A tyrosine on one of the target's helices, within reach of an exposed strand edge, is the landmark of this site. The target is the UPF0738 protein AN957_08970 from Bacillaceae, and its partner is a 63-residue minibinder. All structures and outcomes here are computed predictions, with nothing measured in a lab.

Target sequence: MKKKIKIINAEWNKNEELVLHVEEGASILEMKPMGQMLVDSDQLAFIYVVDKDDEYTYISIPESTWPKLKNALENCTAIYITDQNEQLLLTDFHEELSYLIENIKGNSNYGEVMVEKVEALFV

Starting binder: EEAYYRYEIKNGGLVVQAFYLKDGEWKVLSMEVTPETYTEEYIKELAKESFEFLVEAVKALNQ

The predicted pose of the binder on its target:
Amino acid sequence: MKKKIKIINAEWNKNEELVLHVEEGASILEMKPMGQMLVDSDQLAFIYVVDKDDEYTYISIPESTWPKLKNALENCTAIYITDQNEQLLLTDFHEELSYLIENIKGNSNYGEVMVEKVEALFV
Amino acid sequence: EEAYYRYEIKNGGLVVQAFYLKDGEWKVLSMEVTPETYTEEYIKELAKESFEFLVEAVKALNQ
Repeated sequence: MKKKIKIINAEWNKNEELVLHVEEGASILEMKPMGQMLVDSDQLAFIYVVDKDDEYTYISIPESTWPKLKNALENCTAIYITDQNEQLLLTDFHEELSYLIENIKGNSNYGEVMVEKVEALFV
Repeated sequence: EEAYYRYEIKNGGLVVQAFYLKDGEWKVLSMEVTPETYTEEYIKELAKESFEFLVEAVKALNQ
């Protein structure tokens, strides 16, 4: 079973909520949101942790989606992932992401590229 | 698989950073957790547990 799942697209649903599309062939069935996020400076991604079958799976949310993440934070809109069959609400996303962004700003331990991109977008 | 970690209290949260070597370059995976208390012993144990969580995540993300 694949423990890392990449987000390949982001779009707004009819209620103006953000929907993140997992890569083709991945299934989100029976996933449980854990409310924990990570910062991956190697891939320039935020990671959302989910539980599936008593194992952690890591949803990788790449830089290409960050402009829409910014808008979702500003408008306090819900964020989901989908595999085209199921949809899952990512709980605690706003609190976790906001805190991570504040920790990254001005903090060279995250690497210059990560810091520069976060500061440029999430001002 | 060489890795180490740093931790700090920032804005009331415990920030933990795992540093690992990949292709000759140091990379970082980070998380934040909310501690229940701020005693030195508790914070050190929470940081170690968080580091172990990050190590597992590093393995999965770099498969």

That tyrosine is Tyr110. The binder's third strand runs beside it, pairing backbone to backbone with target Val39 and Ser41, while the binder's helix covers target Ile47, Val49, Tyr56 and Tyr58. Each trial edits the parent sequence, meaning the best design so far, and is judged against it.

The first trial is L61Y, at a helix leucine that rests against target Lys4, Ile47 and Tyr58. The edit is predicted to be harmful. Tyrosine keeps those neighbors and reaches target Asp40 too, so its larger, more polar ring may simply fit less comfortably.

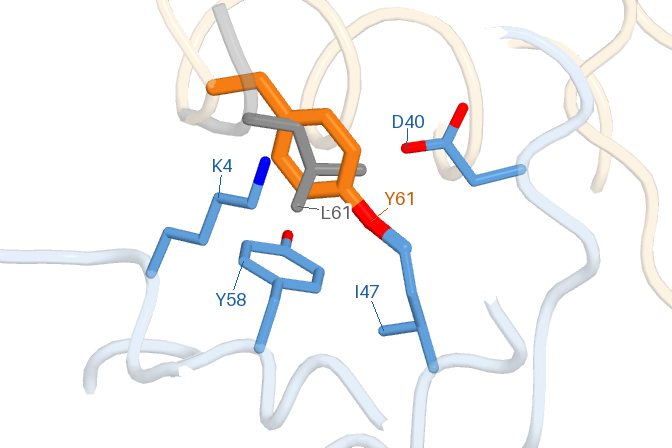
L61Y beside target Lys4, Asp40, Ile47 and Tyr58, with the old side chain gray, the new one orange and target residues blue. Throughout, dashed lines are the polar contacts of just the one model drawn; the description keeps to bonds found in a majority of the models.

R6K replaces a first-strand arginine that hydrogen bonds to target Asn109. It is predicted to be helpful and enters the parent sequence. Lysine keeps the charge but only grazes Asn109, so the contacts don't explain the gain.

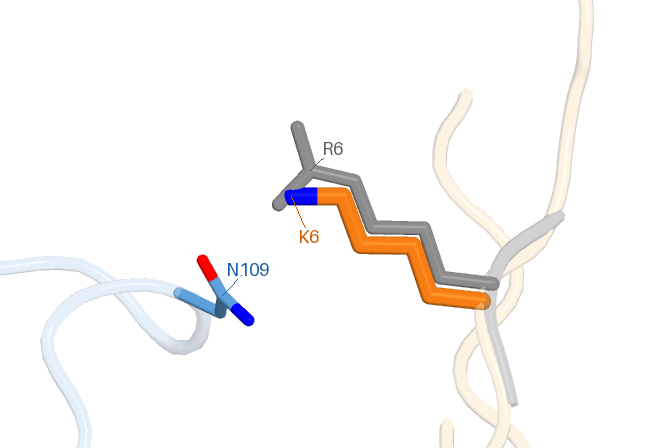
R6K near target Asn109.

S30I changes a third-strand serine that lies against target Tyr110 and shares a backbone hydrogen bond with Val39. This is predicted to be harmful. Isoleucine retains both contacts and adds packing against Val39, but binder Met31 loses target Leu38 as binder Leu54 gains it. A branched side chain may crowd the paired strands.

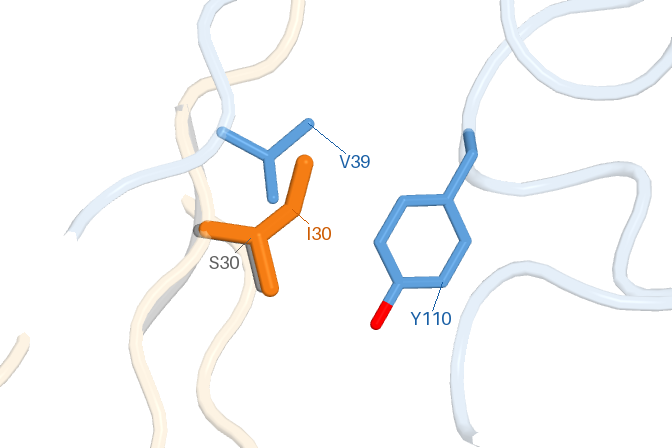
S30I with target Val39 and Tyr110.

On the second strand, G13R alters a glycine with no lasting target contact. Predicted to be helpful, the edit is carried forward. Arginine forms a salt bridge with target Glu96 and leans on Tyr99, and binder Glu32 no longer sits near Glu96. Trading repulsion for attraction probably accounts for the gain.

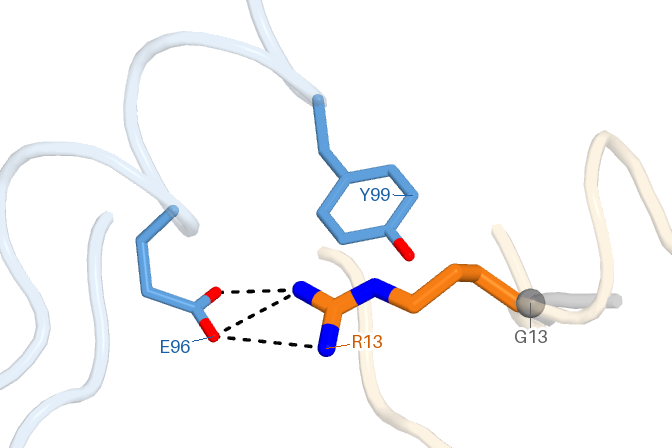
G13R with target Glu96 and Tyr99.

V15S, E56W and L61E come together. Second-strand Val15 touches target Asn103, while on the helix Glu56 skims Tyr58 and Leu61 covers Lys4, Ile47 and Tyr58. The set is predicted to be harmful. Ser15 hydrogen bonds to target Tyr110, and Trp56 stays peripheral. Glu61 gains a salt bridge to Lys4 but abandons Ile47 and Tyr58 and nears the target's negative Asp40, a plausible cost that is not isolated here.

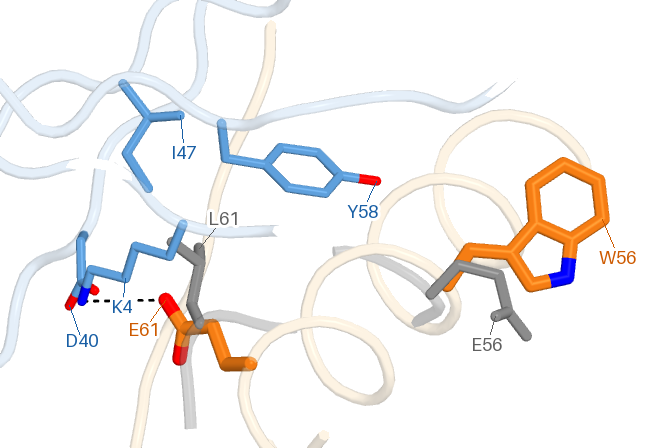
L61E and E56W with target Lys4, Asp40, Ile47 and Tyr58.

Next are K22Y, S30N and L61F. Second-strand Lys22 has a salt bridge to target Asp42, Ser30 bonds to Val39 and Tyr110, and Leu61 occupies its usual patch. Together they are predicted to be harmful. Tyr22 loses touch with the target, Asn30 drops the Tyr110 hydrogen bond, and Phe61 keeps leucine's neighbors. The lost polar links may matter, though no single edit can be blamed.

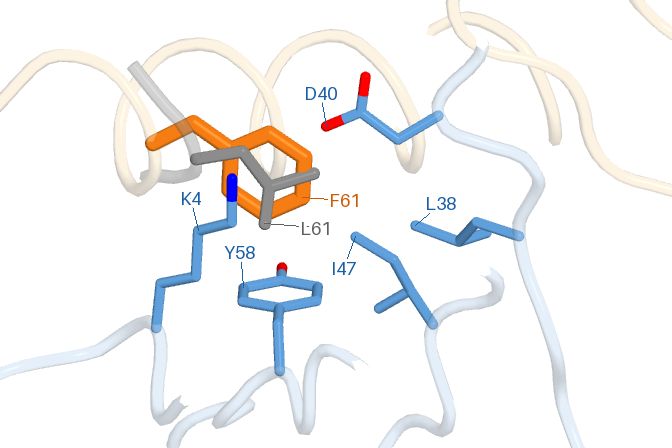
L61F among target Lys4, Leu38, Asp40, Ile47 and Tyr58.

E1M, Q17N and E56P change the free-standing Glu1, a second-strand glutamine bonded to target Asn109 and Tyr110, and the glutamate skimming Tyr58. This trial is predicted to be helpful, and all three edits join the parent sequence. Met1 and Pro56 add no contacts, and Asn17 merely rests on Asn109. However, binder Glu8 and Lys10 gain hydrogen bonds to target Asn107 and Asn103, respectively, so the first strand may settle better.

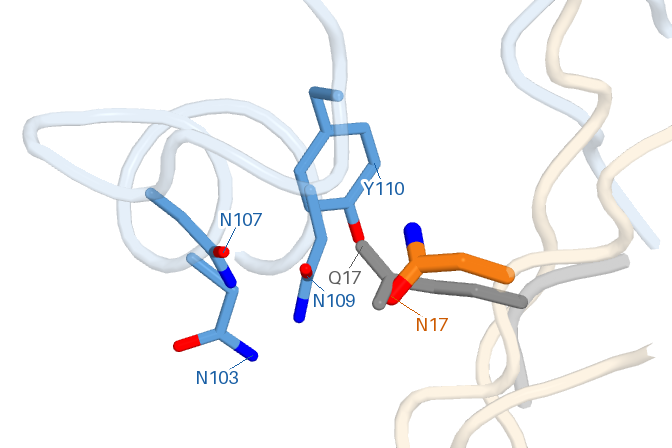
Q17N with target Asn103, Asn107, Asn109 and Tyr110.

E8R, N11R and A60R introduce three arginines. Beforehand, Glu8 bonds to target Asn107, the loop residue Asn11 bonds to Asn103, and Ala60 on the helix touches Tyr58. The combination is predicted to be very harmful. Arg8 switches to Asn103, Arg11 moves to target Glu102, and Arg60 adds target Lys3. Binder Lys10 loses its Asn103 bonds, suggesting a disturbed polar network.

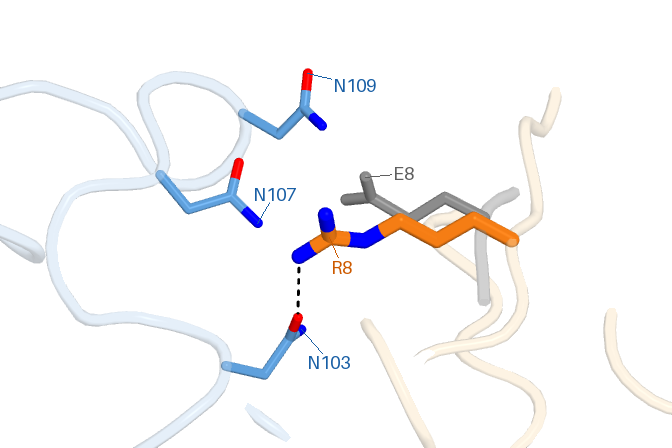
E8R with target Asn103, Asn107 and Asn109.

N11H changes only the loop asparagine bonded to target Asn103. It is predicted to be harmless, leaving the parent sequence as it is. Histidine preserves that bond and touches target Glu102, which perhaps offsets a lost bond from binder Lys10 to Asn103.

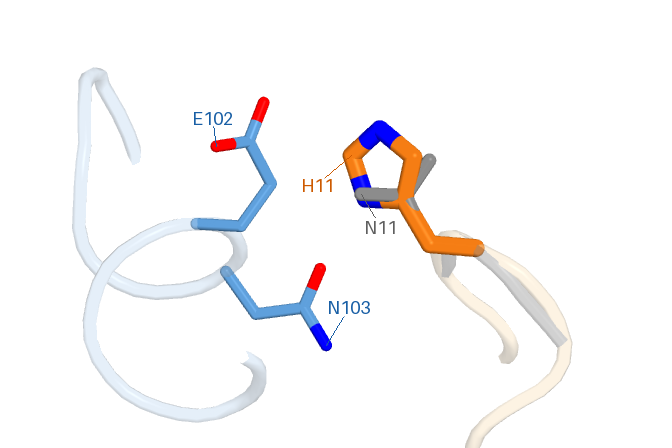
N11H beside target Glu102 and Asn103.

S30I returns on the current parent sequence, where the serine still meets target Val39 and Tyr110. Again it is predicted to be harmful. Isoleucine presses on Val39, and despite new hydrogen bonds elsewhere, binder Val15, Asn17 and Phe19 lose packing against target Asn103 or Asn109. The extra bulk may displace the neighboring strand.

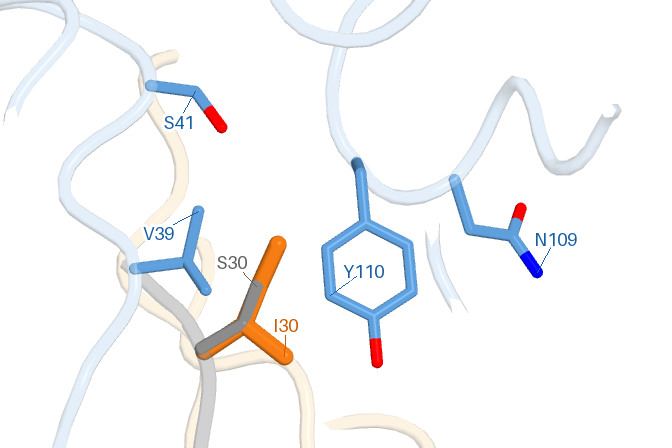
S30I among target Val39, Ser41, Asn109 and Tyr110.

E8W, A57V and L61K replace the glutamate bonded to target Asn107, a helix alanine on Tyr58, and the leucine over Lys4, Ile47 and Tyr58. The result is predicted to be strongly harmful. Trp8 reaches target Asn109 and Tyr110, Val57 adds Leu38, and Lys61 leaves its patch for salt bridges with Asp40 and Asp42. Lost nonpolar packing could contribute, as could broken bonds from binder Lys10 and Asn11 to target Asn103.

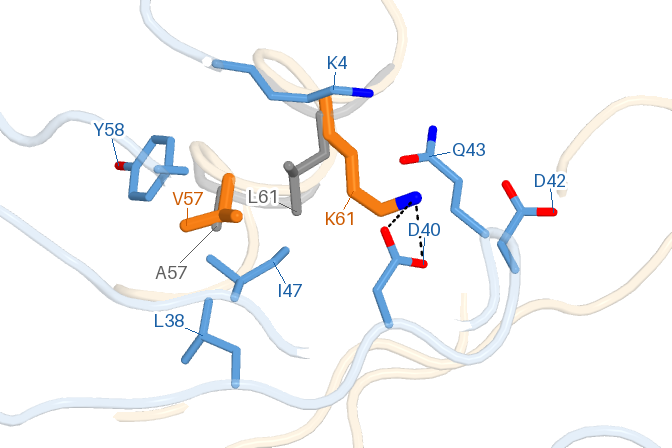
L61K and A57V with target Lys4, Leu38, Asp40, Asp42, Ile47 and Tyr58.

L54V shortens a helix leucine lying against target Leu38. The swap is predicted to be harmless but is not kept. Valine hardly reaches Leu38, which suggests that this contact contributes little.

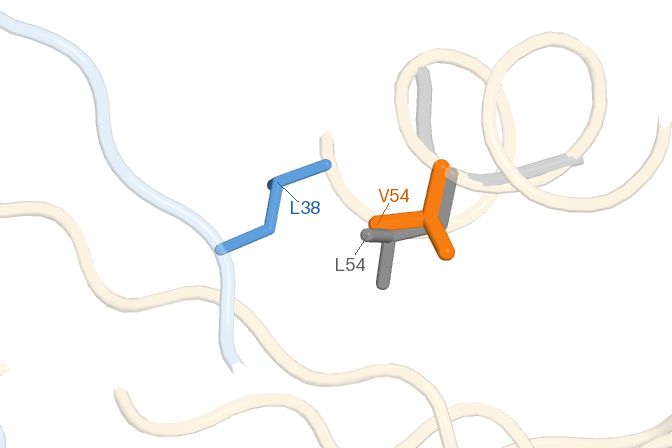
L54V near target Leu38.

E32F edits a third-strand glutamate that contacts target Tyr99 and Leu100, hydrogen bonds to Asn103, and holds Gln36 through its backbone. This single edit is predicted to be very harmful. Phenylalanine keeps the backbone bond and touches target Val39, Leu100 and Asn103, but its ring cannot replace the side-chain bond. Binder Glu8, Lys10 and Asn11 also lose hydrogen bonds, so Glu32 seems to support the wider network.

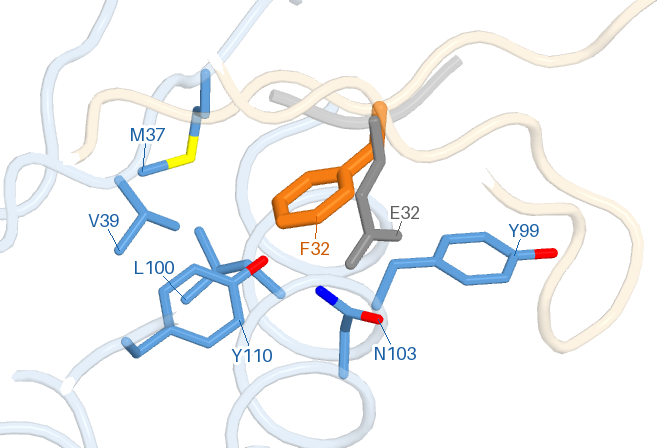
E32F among target Val39, Tyr99, Leu100 and Asn103.

N17D puts a charge on the residue resting against target Asn109. It is predicted to be harmful. Aspartate bonds to Asn109 and Tyr110, as glutamine did, while binder Glu8, Lys10 and Asn11 lose existing bonds, although Lys10 gains another. Engaging both of those target residues from here may come at the first strand's expense.

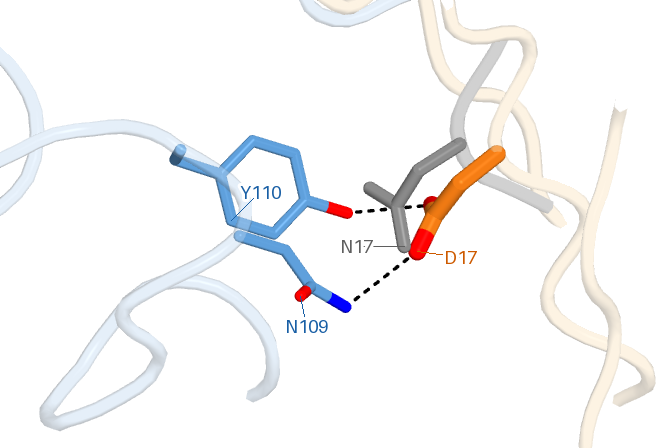
N17D with target Asn109 and Tyr110.

K6E, N17D and E32T change two residues beside target Asn109 and the glutamate against Tyr99, Leu100 and Asn103. The trio is predicted to be harmful. Glu6 remains marginal, Asp17 again bonds to Asn109 and Tyr110, and Thr32 keeps only its backbone bond to target Gln36. The same polar network frays, a likely reason for the decline.

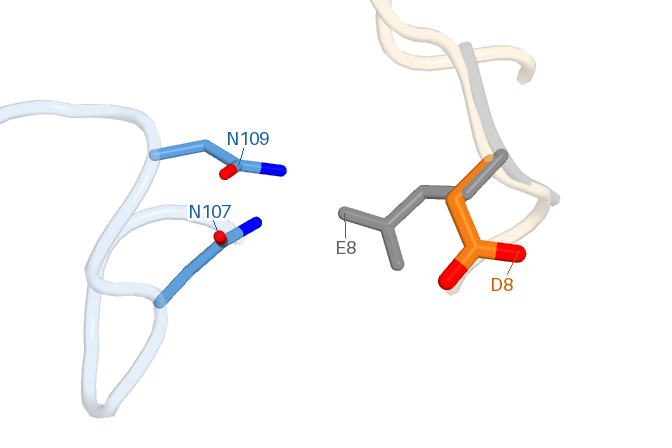
E32T and N17D with target Tyr99, Leu100, Asn103, Asn109 and Tyr110.

E8D trims the glutamate bonded to target Asn107. It is predicted to be harmless, and the parent sequence stands. Aspartate makes no lasting target contact, so that one bond appears dispensable.

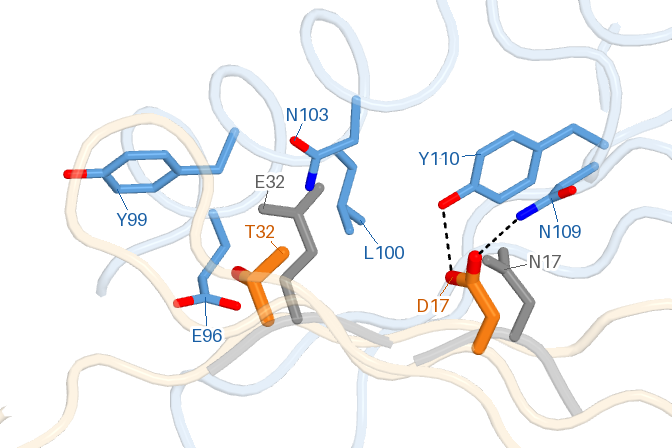
E8D near target Asn107 and Asn109.

F19H replaces a second-strand phenylalanine that leans on target Asn109. Predicted to be harmless, it brings no clear gain and is left out. Histidine only brushes Asn109, while binder Glu32 gains a bond to target Tyr110, possibly an even trade.

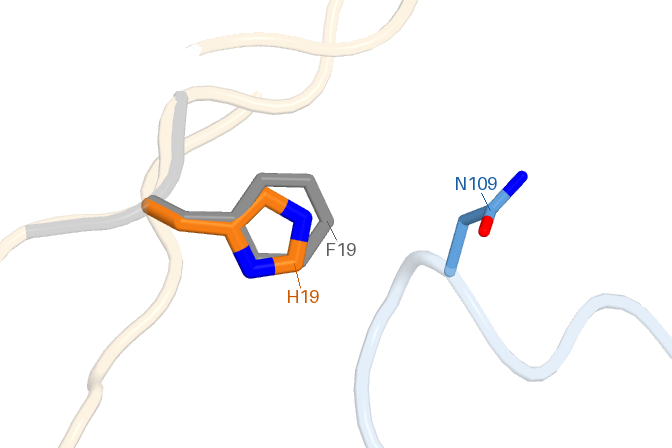
F19H beside target Asn109.

The best design overall carries E1M, R6K, G13R, Q17N and E56P. It is predicted to be far better than the start, with a confidently modeled interface.

Final binder: MEAYYKYEIKNGRLVVNAFYLKDGEWKVLSMEVTPETYTEEYIKELAKESFEFLVPAVKALNQ

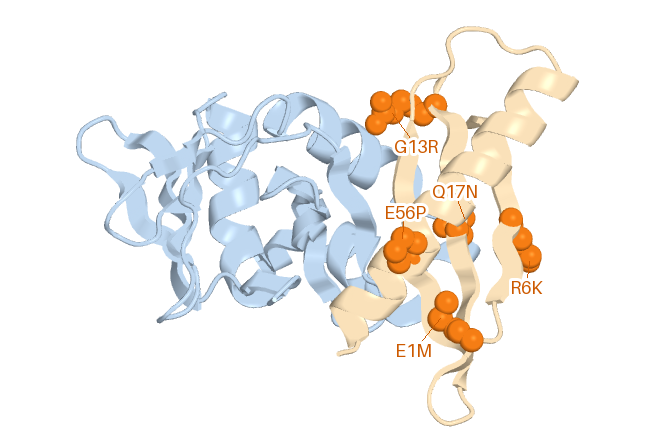
The final complex, with the target pale blue, the binder pale orange and side chains that differ from the start as orange spheres.

For this target, the predictions favor a binder strand paired with target Val39 and Ser41, with a small serine at binder position 30 beside Tyr110. They favor complementary charges: arginine at 13 for target Glu96, and probably the lysines at 22 and 27 for Asp42. Around target Asn103, they prefer a polar network involving binder Lys10, Asn11 and especially Glu32, with neutral asparagine at 17. On the helix, leucine at 61 suits target Ile47 and Tyr58 best among the residues tried, though only tyrosine is compared on its own.

Binder positions 8, 11, 19 and 54 tolerate modest substitutions. The predictions argue against bulk at 30, an aromatic ring at 32, a negative charge at 17 and, more tentatively, trading nonpolar packing at 61 for salt bridges.